Side-chain changes in a minibinder against corrinoid adenosyltransferase

The surface covered on this bacterial corrinoid adenosyltransferase consisted of two helices and an adjoining loop, with exposed aromatic side chains among small and charged ones.

Target sequence: MSITTKVGDRQTTRLFSGEEISKDDLRLETYGTLDELVSQLGVARSLLSKSKRADEIRELQVDLFRIGGELACIDPKKHSWIEPTTEKHVAWIEARMKNIESQLKLPKSFLVPGAHPVSAHLDVARTIARRFERCAIALSKSGGYDNTQGLIYFNRLSDYCFLLARAVEMELGIIFDAKNMSDK

Starting binder, 69 residues: MDPREELIERLAKEALEIIKAKNLTFEEVFVAVRKFMEDQGLDEDENFALFPLVFQLVLFKYRKYKKKQ

Backbone model:
Amino acid sequence: MSITTKVGDRQTTRLFSGEEISKDDLRLETYGTLDELVSQLGVARSLLSKSKRADEIRELQVDLFRIGGELACIDPKKHSWIEPTTEKHVAWIEARMKNIESQLKLPKSFLVPGAHPVSAHLDVARTIARRFERCAIALSKSGGYDNTQGLIYFNRLSDYCFLLARAVEMELGIIFDAKNMSDK
Amino acid sequence: MDPREELIERLAKEALEIIKAKNLTFEEVFVAVRKFMEDQGLDEDENFALFPLVFQLVLFKYRKYKKKQ
């Protein structure tokens, strides 16, 4: 049952049926979810010793700040100080994913998050990245974000977080199997 | 000019003046801009919406300033 006033008040459609969400609300939700992702990546990075993986997480966080500016801007093409997502940014994240994929041998069975605190936090980041992408798609459908390369990049984020989590586990010597790999 | 754009420009200029005396890392500029924005008396939602724009404009202006040094 929706919270609808019996007199047809606009506020009565704040649930999902018939509700219209302004572009400004979608923009804030999308940027806010991105900010949450950056923060979660920071939790994971803060638990890592100085390392290649810590540097890669930081570099991702920095690029997500660029994307935050792009998403917060109504017309990013009119401002030379906003750097929109391009094919080069997509190639950058895809190259990092391919590098990790070439080194991993994942089991065919399920992987249960939680083998290590850092990888567990990266698995949380993965789920936030999926929610961020859904928000960005909703913003795009409303006309508030018109950049195909950005949407491609956002689609890659969750898989990159997944791969980072597995890379951390591999580097710690955690053996992948169908059971709980964190037992050791 | 759009009043929101005028606000972003003013905030970025003021934040940059505070920052110019230092050779800051990215994290130091980020923290300085965040603290500056918190001190402006904006409501929480307005601050949240404007921060990413002000920060990018500050970075842009700061890079140009550093090139002239």
């Amino acid at each position: 049952m929706s919270i609808t006033t019996k007199v047809g008040d606009r506020q009565t459609t704040r649930l999902f049926s018939g509700e219209e969400i302004s572009k400004d609300d979608l923009r804030l939700e999308t940027y806010g979810t991105l900010d949450e992702l950056v923060s979660q990546l920071g939790v994971a990075r803060s638990l890592l010793s100085k390392s290649k993986r810590a540097d890669e997480i930081r570099e991702l966080q920095v690029d997500l700040f660029r994307i935050g500016g792009e998403l917060a801007c109504i017309d990013p093409k009119k401002h030379s100080w906003i750097e929109p997502t391009t094919e080069k940014h997509v190639a950058w994240i895809e190259a990092r994913m391919k590098n990790i994929e070439s080194q991993l041998k994942l089991p065919k069975s399920f992987l249960v998050p939680g083998a290590h605190p850092v990888s567990a936090h990266l698995d949380v980041a993965r789920t936030i990245a999926r929610r961020f992408e859904r928000c960005a798609i909703a913003l795009s459908k409303s006309g508030g974000y018109d950049n195909t390369q950005g949407l491609i990049y956002f689609n890659r984020l969750s898989d990159y977080c997944f791969l980072l989590a597995r890379a951390v586990e591999m580097e710690l010597g955690i053996i992948f199997d169908a059971k709980n790999m964190s037992d050791k | 000019m759009d009043p929101r754009e005028e606000l972003i420009e003013r905030l970025a200029k003021e934040a940059l003046e505070i920052i110019k005396a230092k050779n800051l890392t990215f994290e130091e500029v980020f923290v300085a801009v965040r603290k500056f924005m918190e001190d402006q008396g904006l409501d929480e939602d307005e601050n949240f919406a404007l921060f990413p724009l002000v920060f990018q404009l500050v970075l842009f202006k700061y890079r140009k300033y550093k090139k002239k040094q």

The binder's third helix lay across target Y31, F65, A72 and W81, its second helix met target R58, V62 and F65, and its first reached target H79. All structures and outcomes here were computed, and none was checked by experiment. Each trial changed the binder and was compared with the parent sequence, meaning the best design up to that point.

Trial 1 made E27Y/L57E, where E27 had formed a salt bridge with target R58 and L57 had rested against target W81. The pair was predicted to be very damaging, and the binder could no longer be placed reliably. Losing the bridge or putting a charge against the tryptophan could each have been responsible.

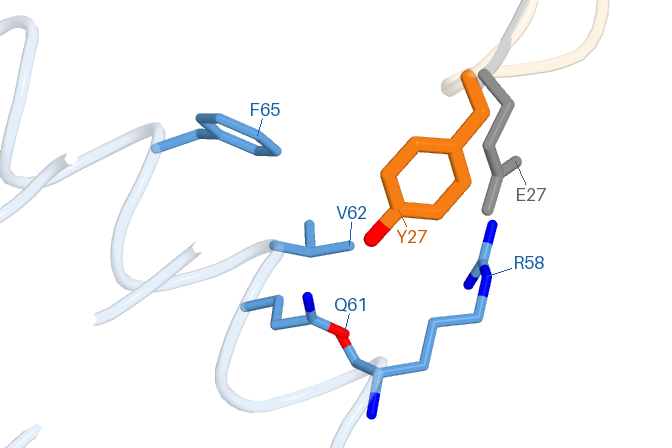
E27Y overlaid on the parent pose near target R58, Q61, V62 and F65, with the old side chain gray, the new one orange and target residues blue. In every panel, a dashed line is a polar contact in that particular model; the description keeps to bonds found in a majority of the models.

In trial 2, Q56F replaced a glutamine that hydrogen-bonded to the backbone of target F65 and touched target W81. The variant was predicted to bind far worse. No dependable pose emerged, probably because a phenyl ring needs more room and cannot make the amide's hydrogen bond.

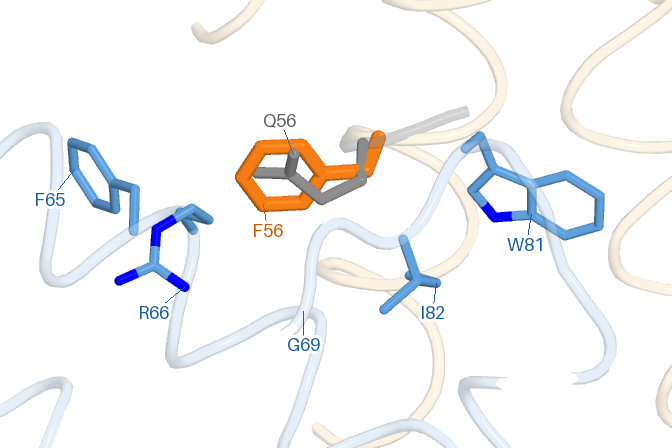
Q56F among target F65, R66, G69, W81 and I82.

Trial 3 changed only the partner of target R58, with E27V. This was expected to reduce affinity sharply, and the binder's position again became uncertain. A short, neutral valine cannot pair with arginine, which suggested that the salt bridge helped anchor the second helix.

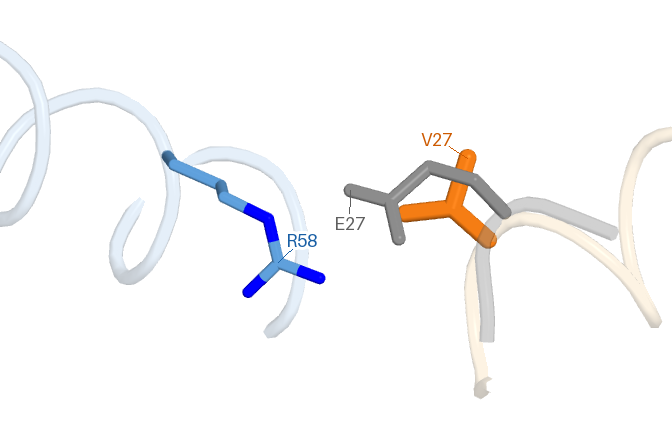
E27V overlaid on the parent pose beside target R58.

Trial 4, E5D, shortened a side chain that lay against target H79 and hydrogen-bonded to it. The change was predicted to be tolerated, with no real gain, and was not kept. Aspartate preserved both interactions, so the shorter reach apparently sufficed.

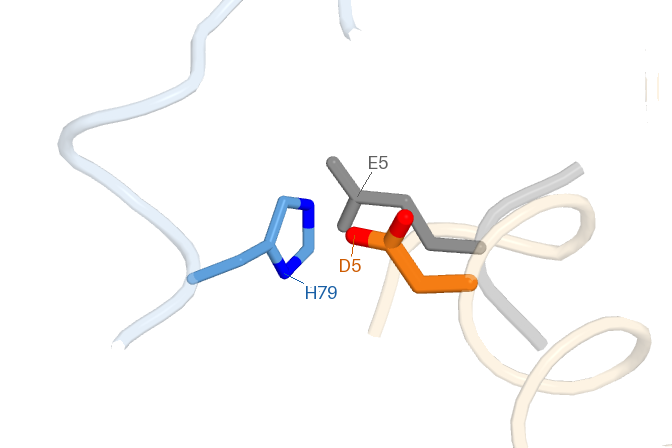
E5D beside target H79.

Trial 5 introduced P52H in the third helix, where proline touched target Y31 and A72. The variant was predicted to bind worse. Histidine met target F65 instead, the binder shifted, and its F48 left target G32, as though the larger ring had no room in the original arrangement.

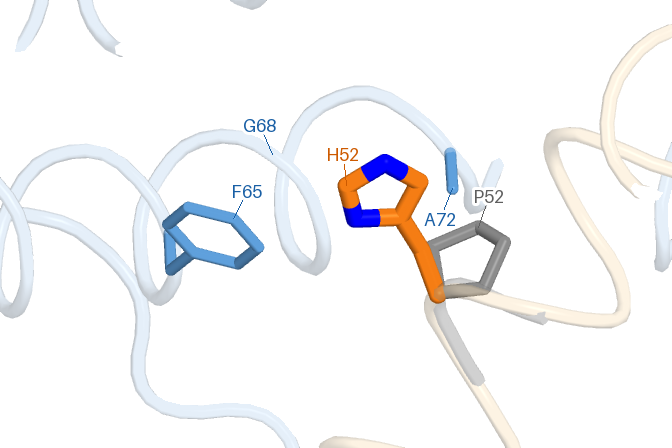
P52H near target F65, G68 and A72, with the old binder overlaid on the new pose.

Trial 6 combined E27A/L57F, at the positions facing target R58 and W81. Affinity was expected to fall greatly, and no trustworthy placement was found. Given E27V, the missing salt bridge might have been enough, so the phenylalanine could not be judged separately.

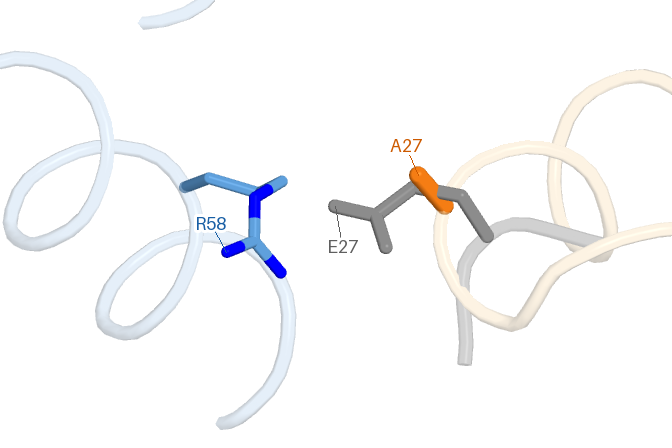
E27A beside target R58.

In trial 7, F60V replaced a ring that lay against target W81. This was predicted to be damaging. Valine only grazed the tryptophan, presumably being too short to cover it.

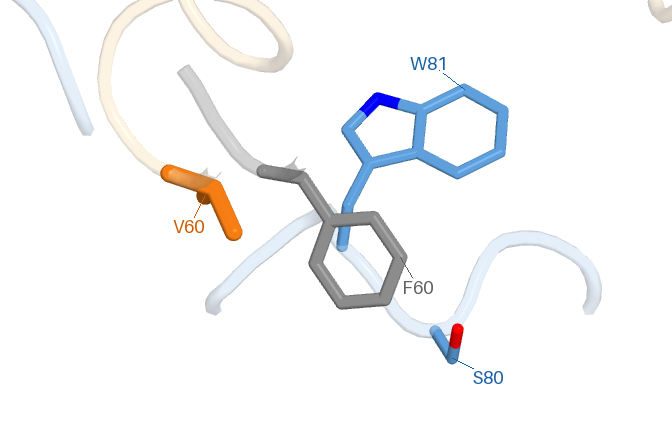
F60V near target S80 and W81.

Trial 8, K64E, reversed a charge on the third helix at a position without persistent target contact. It was expected to enhance affinity and became part of the parent sequence. E64 had no lasting partner either, although binder E5 gained a salt bridge with target K78. Longer-range electrostatics may have contributed, but local contacts did not explain the gain.

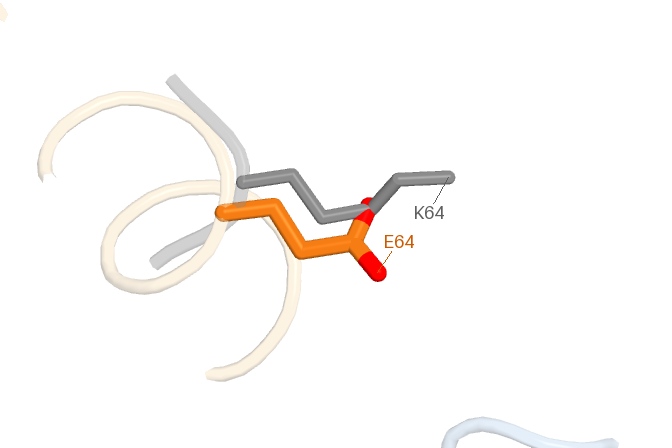
K64E, with no target residue near enough to draw.

Trial 9 made F26D/F30L in the second helix, where F26 covered target V62 and F65, and F30 also met F65. The variant was predicted to bind worse. D26 only brushed target V62, while L30 stayed on target F65. The binder shifted, its Q56 hydrogen bond moved to the backbone of target R66, and its E5 lost the new salt bridge. Reduced hydrophobic cover was a plausible cause, though neither change was isolated.

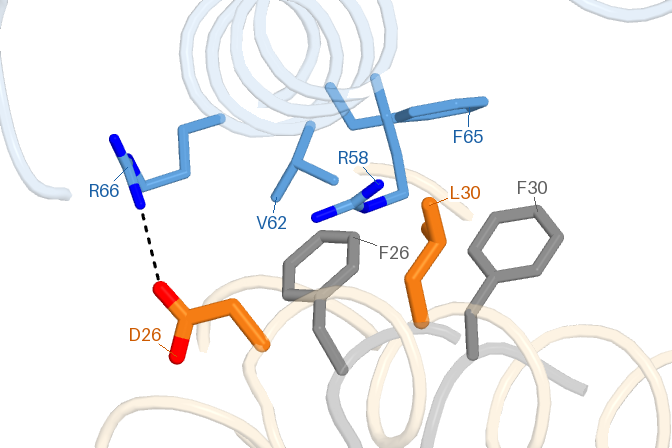
F26D/F30L near target R58, V62, F65 and R66.

Trial 10, F55I/L57D, altered residues resting on target F65 and W81, respectively. Together they were predicted to be severely damaging, leaving no credible pose. A carboxylate probably suited the tryptophan's face poorly, but the loss of the F55 ring could also have mattered.

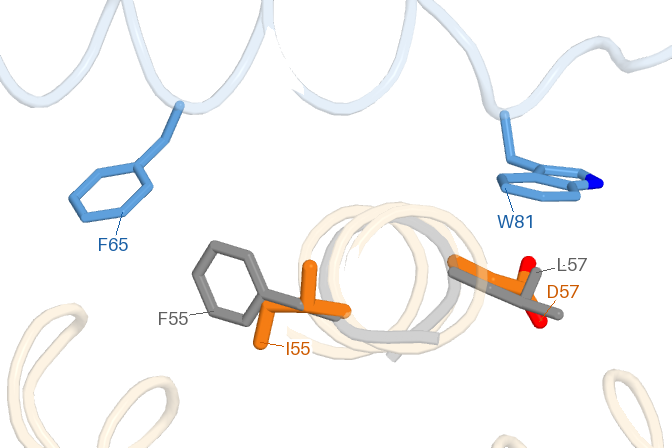
F55I/L57D overlaid on the parent pose near target F65 and W81.

In trial 11, R4W replaced a first-helix arginine that skimmed target A72 and I74. This was expected to reduce affinity greatly. Tryptophan made only glancing contact with target T12, and the binder moved. Its third helix gained some contacts, but its F26 left target V62 and F65 and its E5 lost the bridge to target K78. Bulk at the rim seemed to have disturbed packing well beyond it.

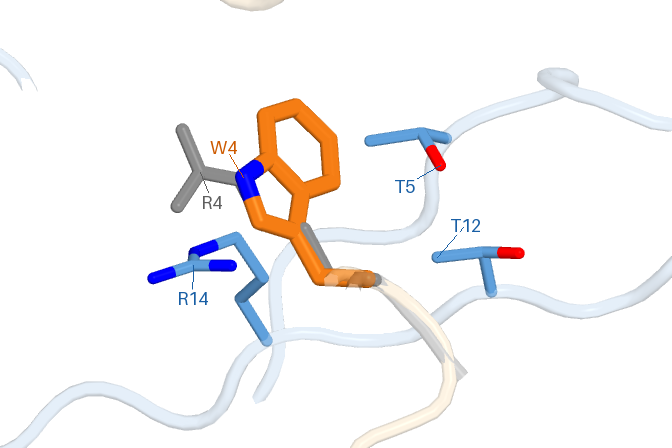
R4W near target T5, T12 and R14, with the old binder overlaid on the new pose.

Trial 12 returned to the proline on target Y31 and A72, with P52W. The result was predicted to bind far worse. Tryptophan reached target F65, G68 and A72, but binder F55 lost target F65 and binder F48 lost target G32. As with histidine, a large ring apparently made its contacts at its neighbours' expense.

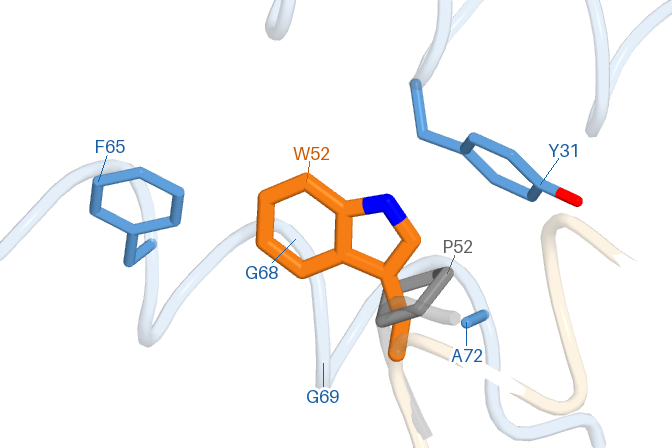
P52W among target Y31, F65, G68, G69 and A72.

Trial 13, V31D/P52A, changed that same proline along with a second-helix valine that had no regular target partner. The pair was predicted to be advantageous, and both changes were carried forward. D31 formed a salt bridge with target R58, and A52 settled against target F65 and G68. In the shifted pose, binder F30 gained target V62, while binder F26 lost target F65 and binder L53 lost target C73. Binder E27 and R34 also came near like charges, target E59 and R58. The new bridge, a closer fit by alanine, or both may have outweighed those costs.

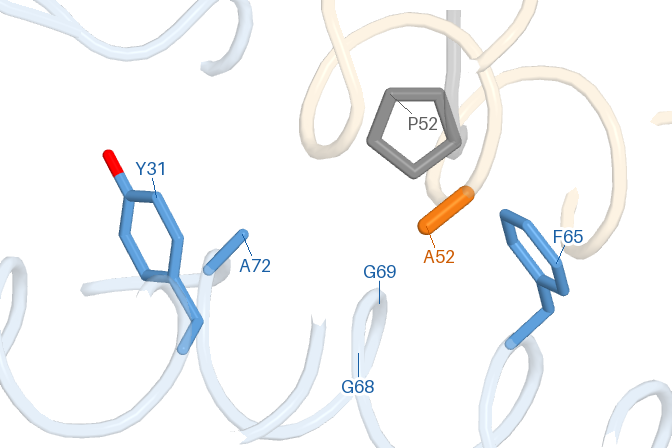
P52A among target Y31, F65, G68, G69 and A72.

Trial 14 made F30M, at the ring now spanning target V62 and F65. A large reduction in affinity was expected. Methionine kept only F65 and the binder shifted, suggesting that a flexible chain could not replace the broad, rigid ring.

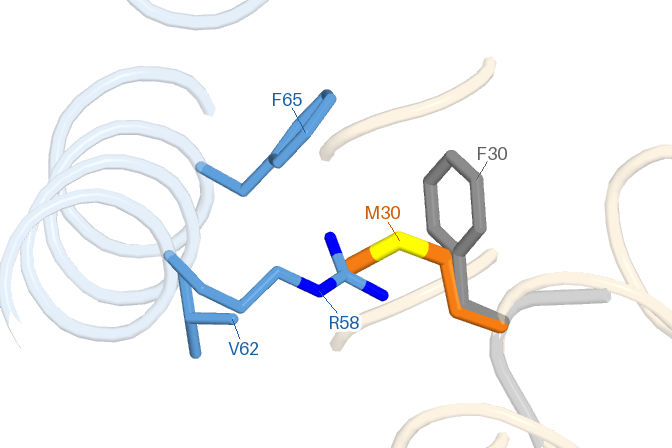
F30M near target R58, V62 and F65, with the old binder overlaid on the new pose.

In trial 15, L57M changed the leucine lying on target W81. The variant was predicted to bind better and became the parent sequence. Methionine held that contact, while binder L53 regained target C73 and binder F60 added target S80. Here an unbranched, flexible chain may have let the helix settle more closely against the loop.

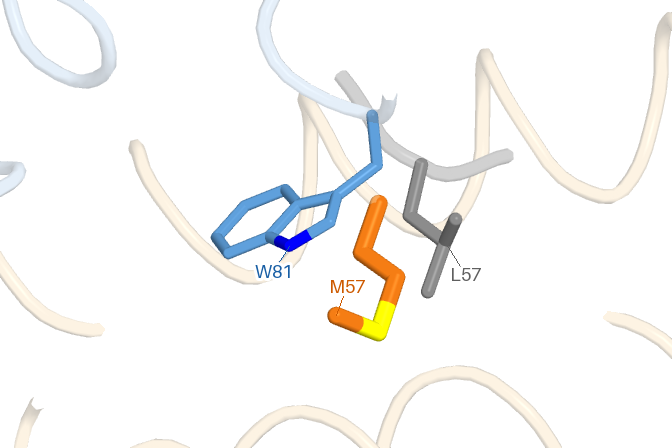
L57M beside target W81.

Trial 16, F60Y, added a hydroxyl to the ring touching target S80 and W81. It was expected to reduce affinity. Tyrosine retained both contacts, yet binder F26 lost target V62 and binder E27 drew away from target E59. The hydroxyl may have been awkward to accommodate, but the nearby contacts showed no clear cause.

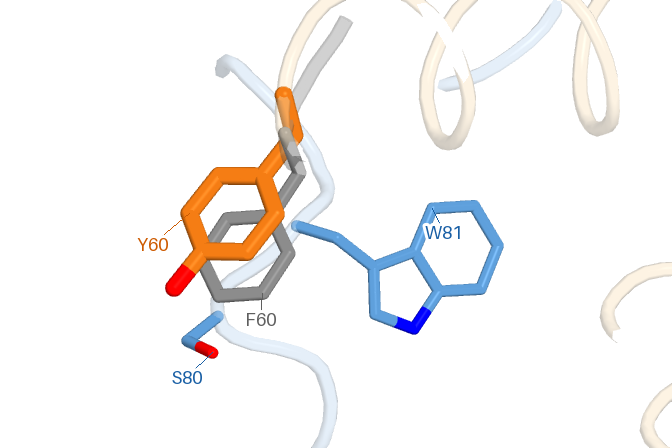
F60Y near target S80 and W81.

Trial 17 introduced F36H at a second-helix position with no sustained target contact. This was predicted to be damaging. Histidine also stayed clear of the target, but binder F26 and E27 lost the same contacts as with F60Y. The effect was presumably indirect, perhaps through the binder's own packing.

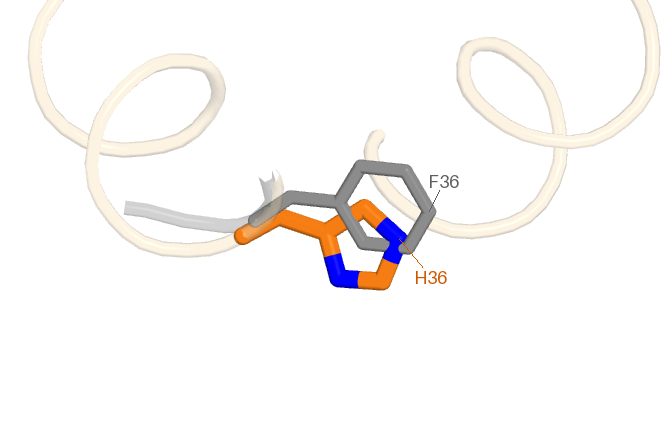
F36H, with no target residue near enough to draw.

Trial 18 made L53F/R63S, where L53 nestled among target G69, A72, C73 and W81, and R63 formed a salt bridge with target E83. The variant was predicted to bind far worse. F53 kept the leucine's partners and added target I82, whereas S63 made no consistent contact. Crowding by the ring, the lost bridge, or both could have accounted for it.

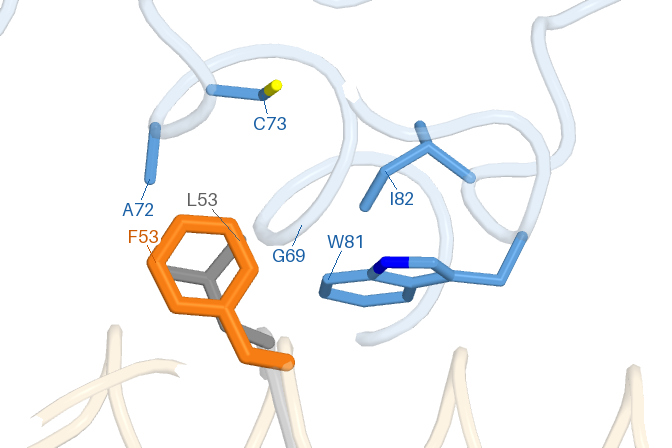
L53F among target G69, A72, C73, W81 and I82.

The best design was that of trial 15, which carried V31D/P52A/L57M/K64E. It was predicted to bind far better than the start, with a confidently modelled interface.

Final binder: MDPREELIERLAKEALEIIKAKNLTFEEVFDAVRKFMEDQGLDEDENFALFALVFQMVLFKYREYKKKQ

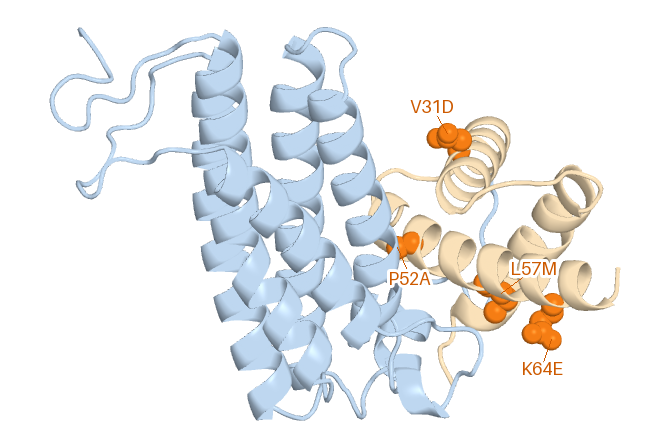
The final complex, with the target pale blue, the binder pale orange and side chains that differ from the start as orange spheres.

For this target, the predictions favored a hydrophobic face bordered by salt bridges. Binder phenylalanines 26, 30, 48, 51 and 55 covered the helical surface around target Y31, V62 and F65, while binder L53, M57 and F60 gathered around target W81, with methionine preferred to leucine at 57 and phenylalanine to valine or tyrosine at 60. A small residue appeared to suit binder position 52, opposite target G68, and glutamine at 56 supplied hydrogen bonds to the backbone of target R66 and E83. Target R58 appeared to want an acidic partner, initially binder E27 and ultimately D31, and target E83 paired with binder R63. Off the contact surface, glutamate was favored over lysine at binder position 64.

The predictions argued against large rings at binder positions 4, 52 and 56, against valine at 27 while that position supplied the bridge to target R58, and against F30M or F36H. Acids at the hydrophobic binder positions 26 and 57 also looked unfavorable, although they were tried only alongside other changes.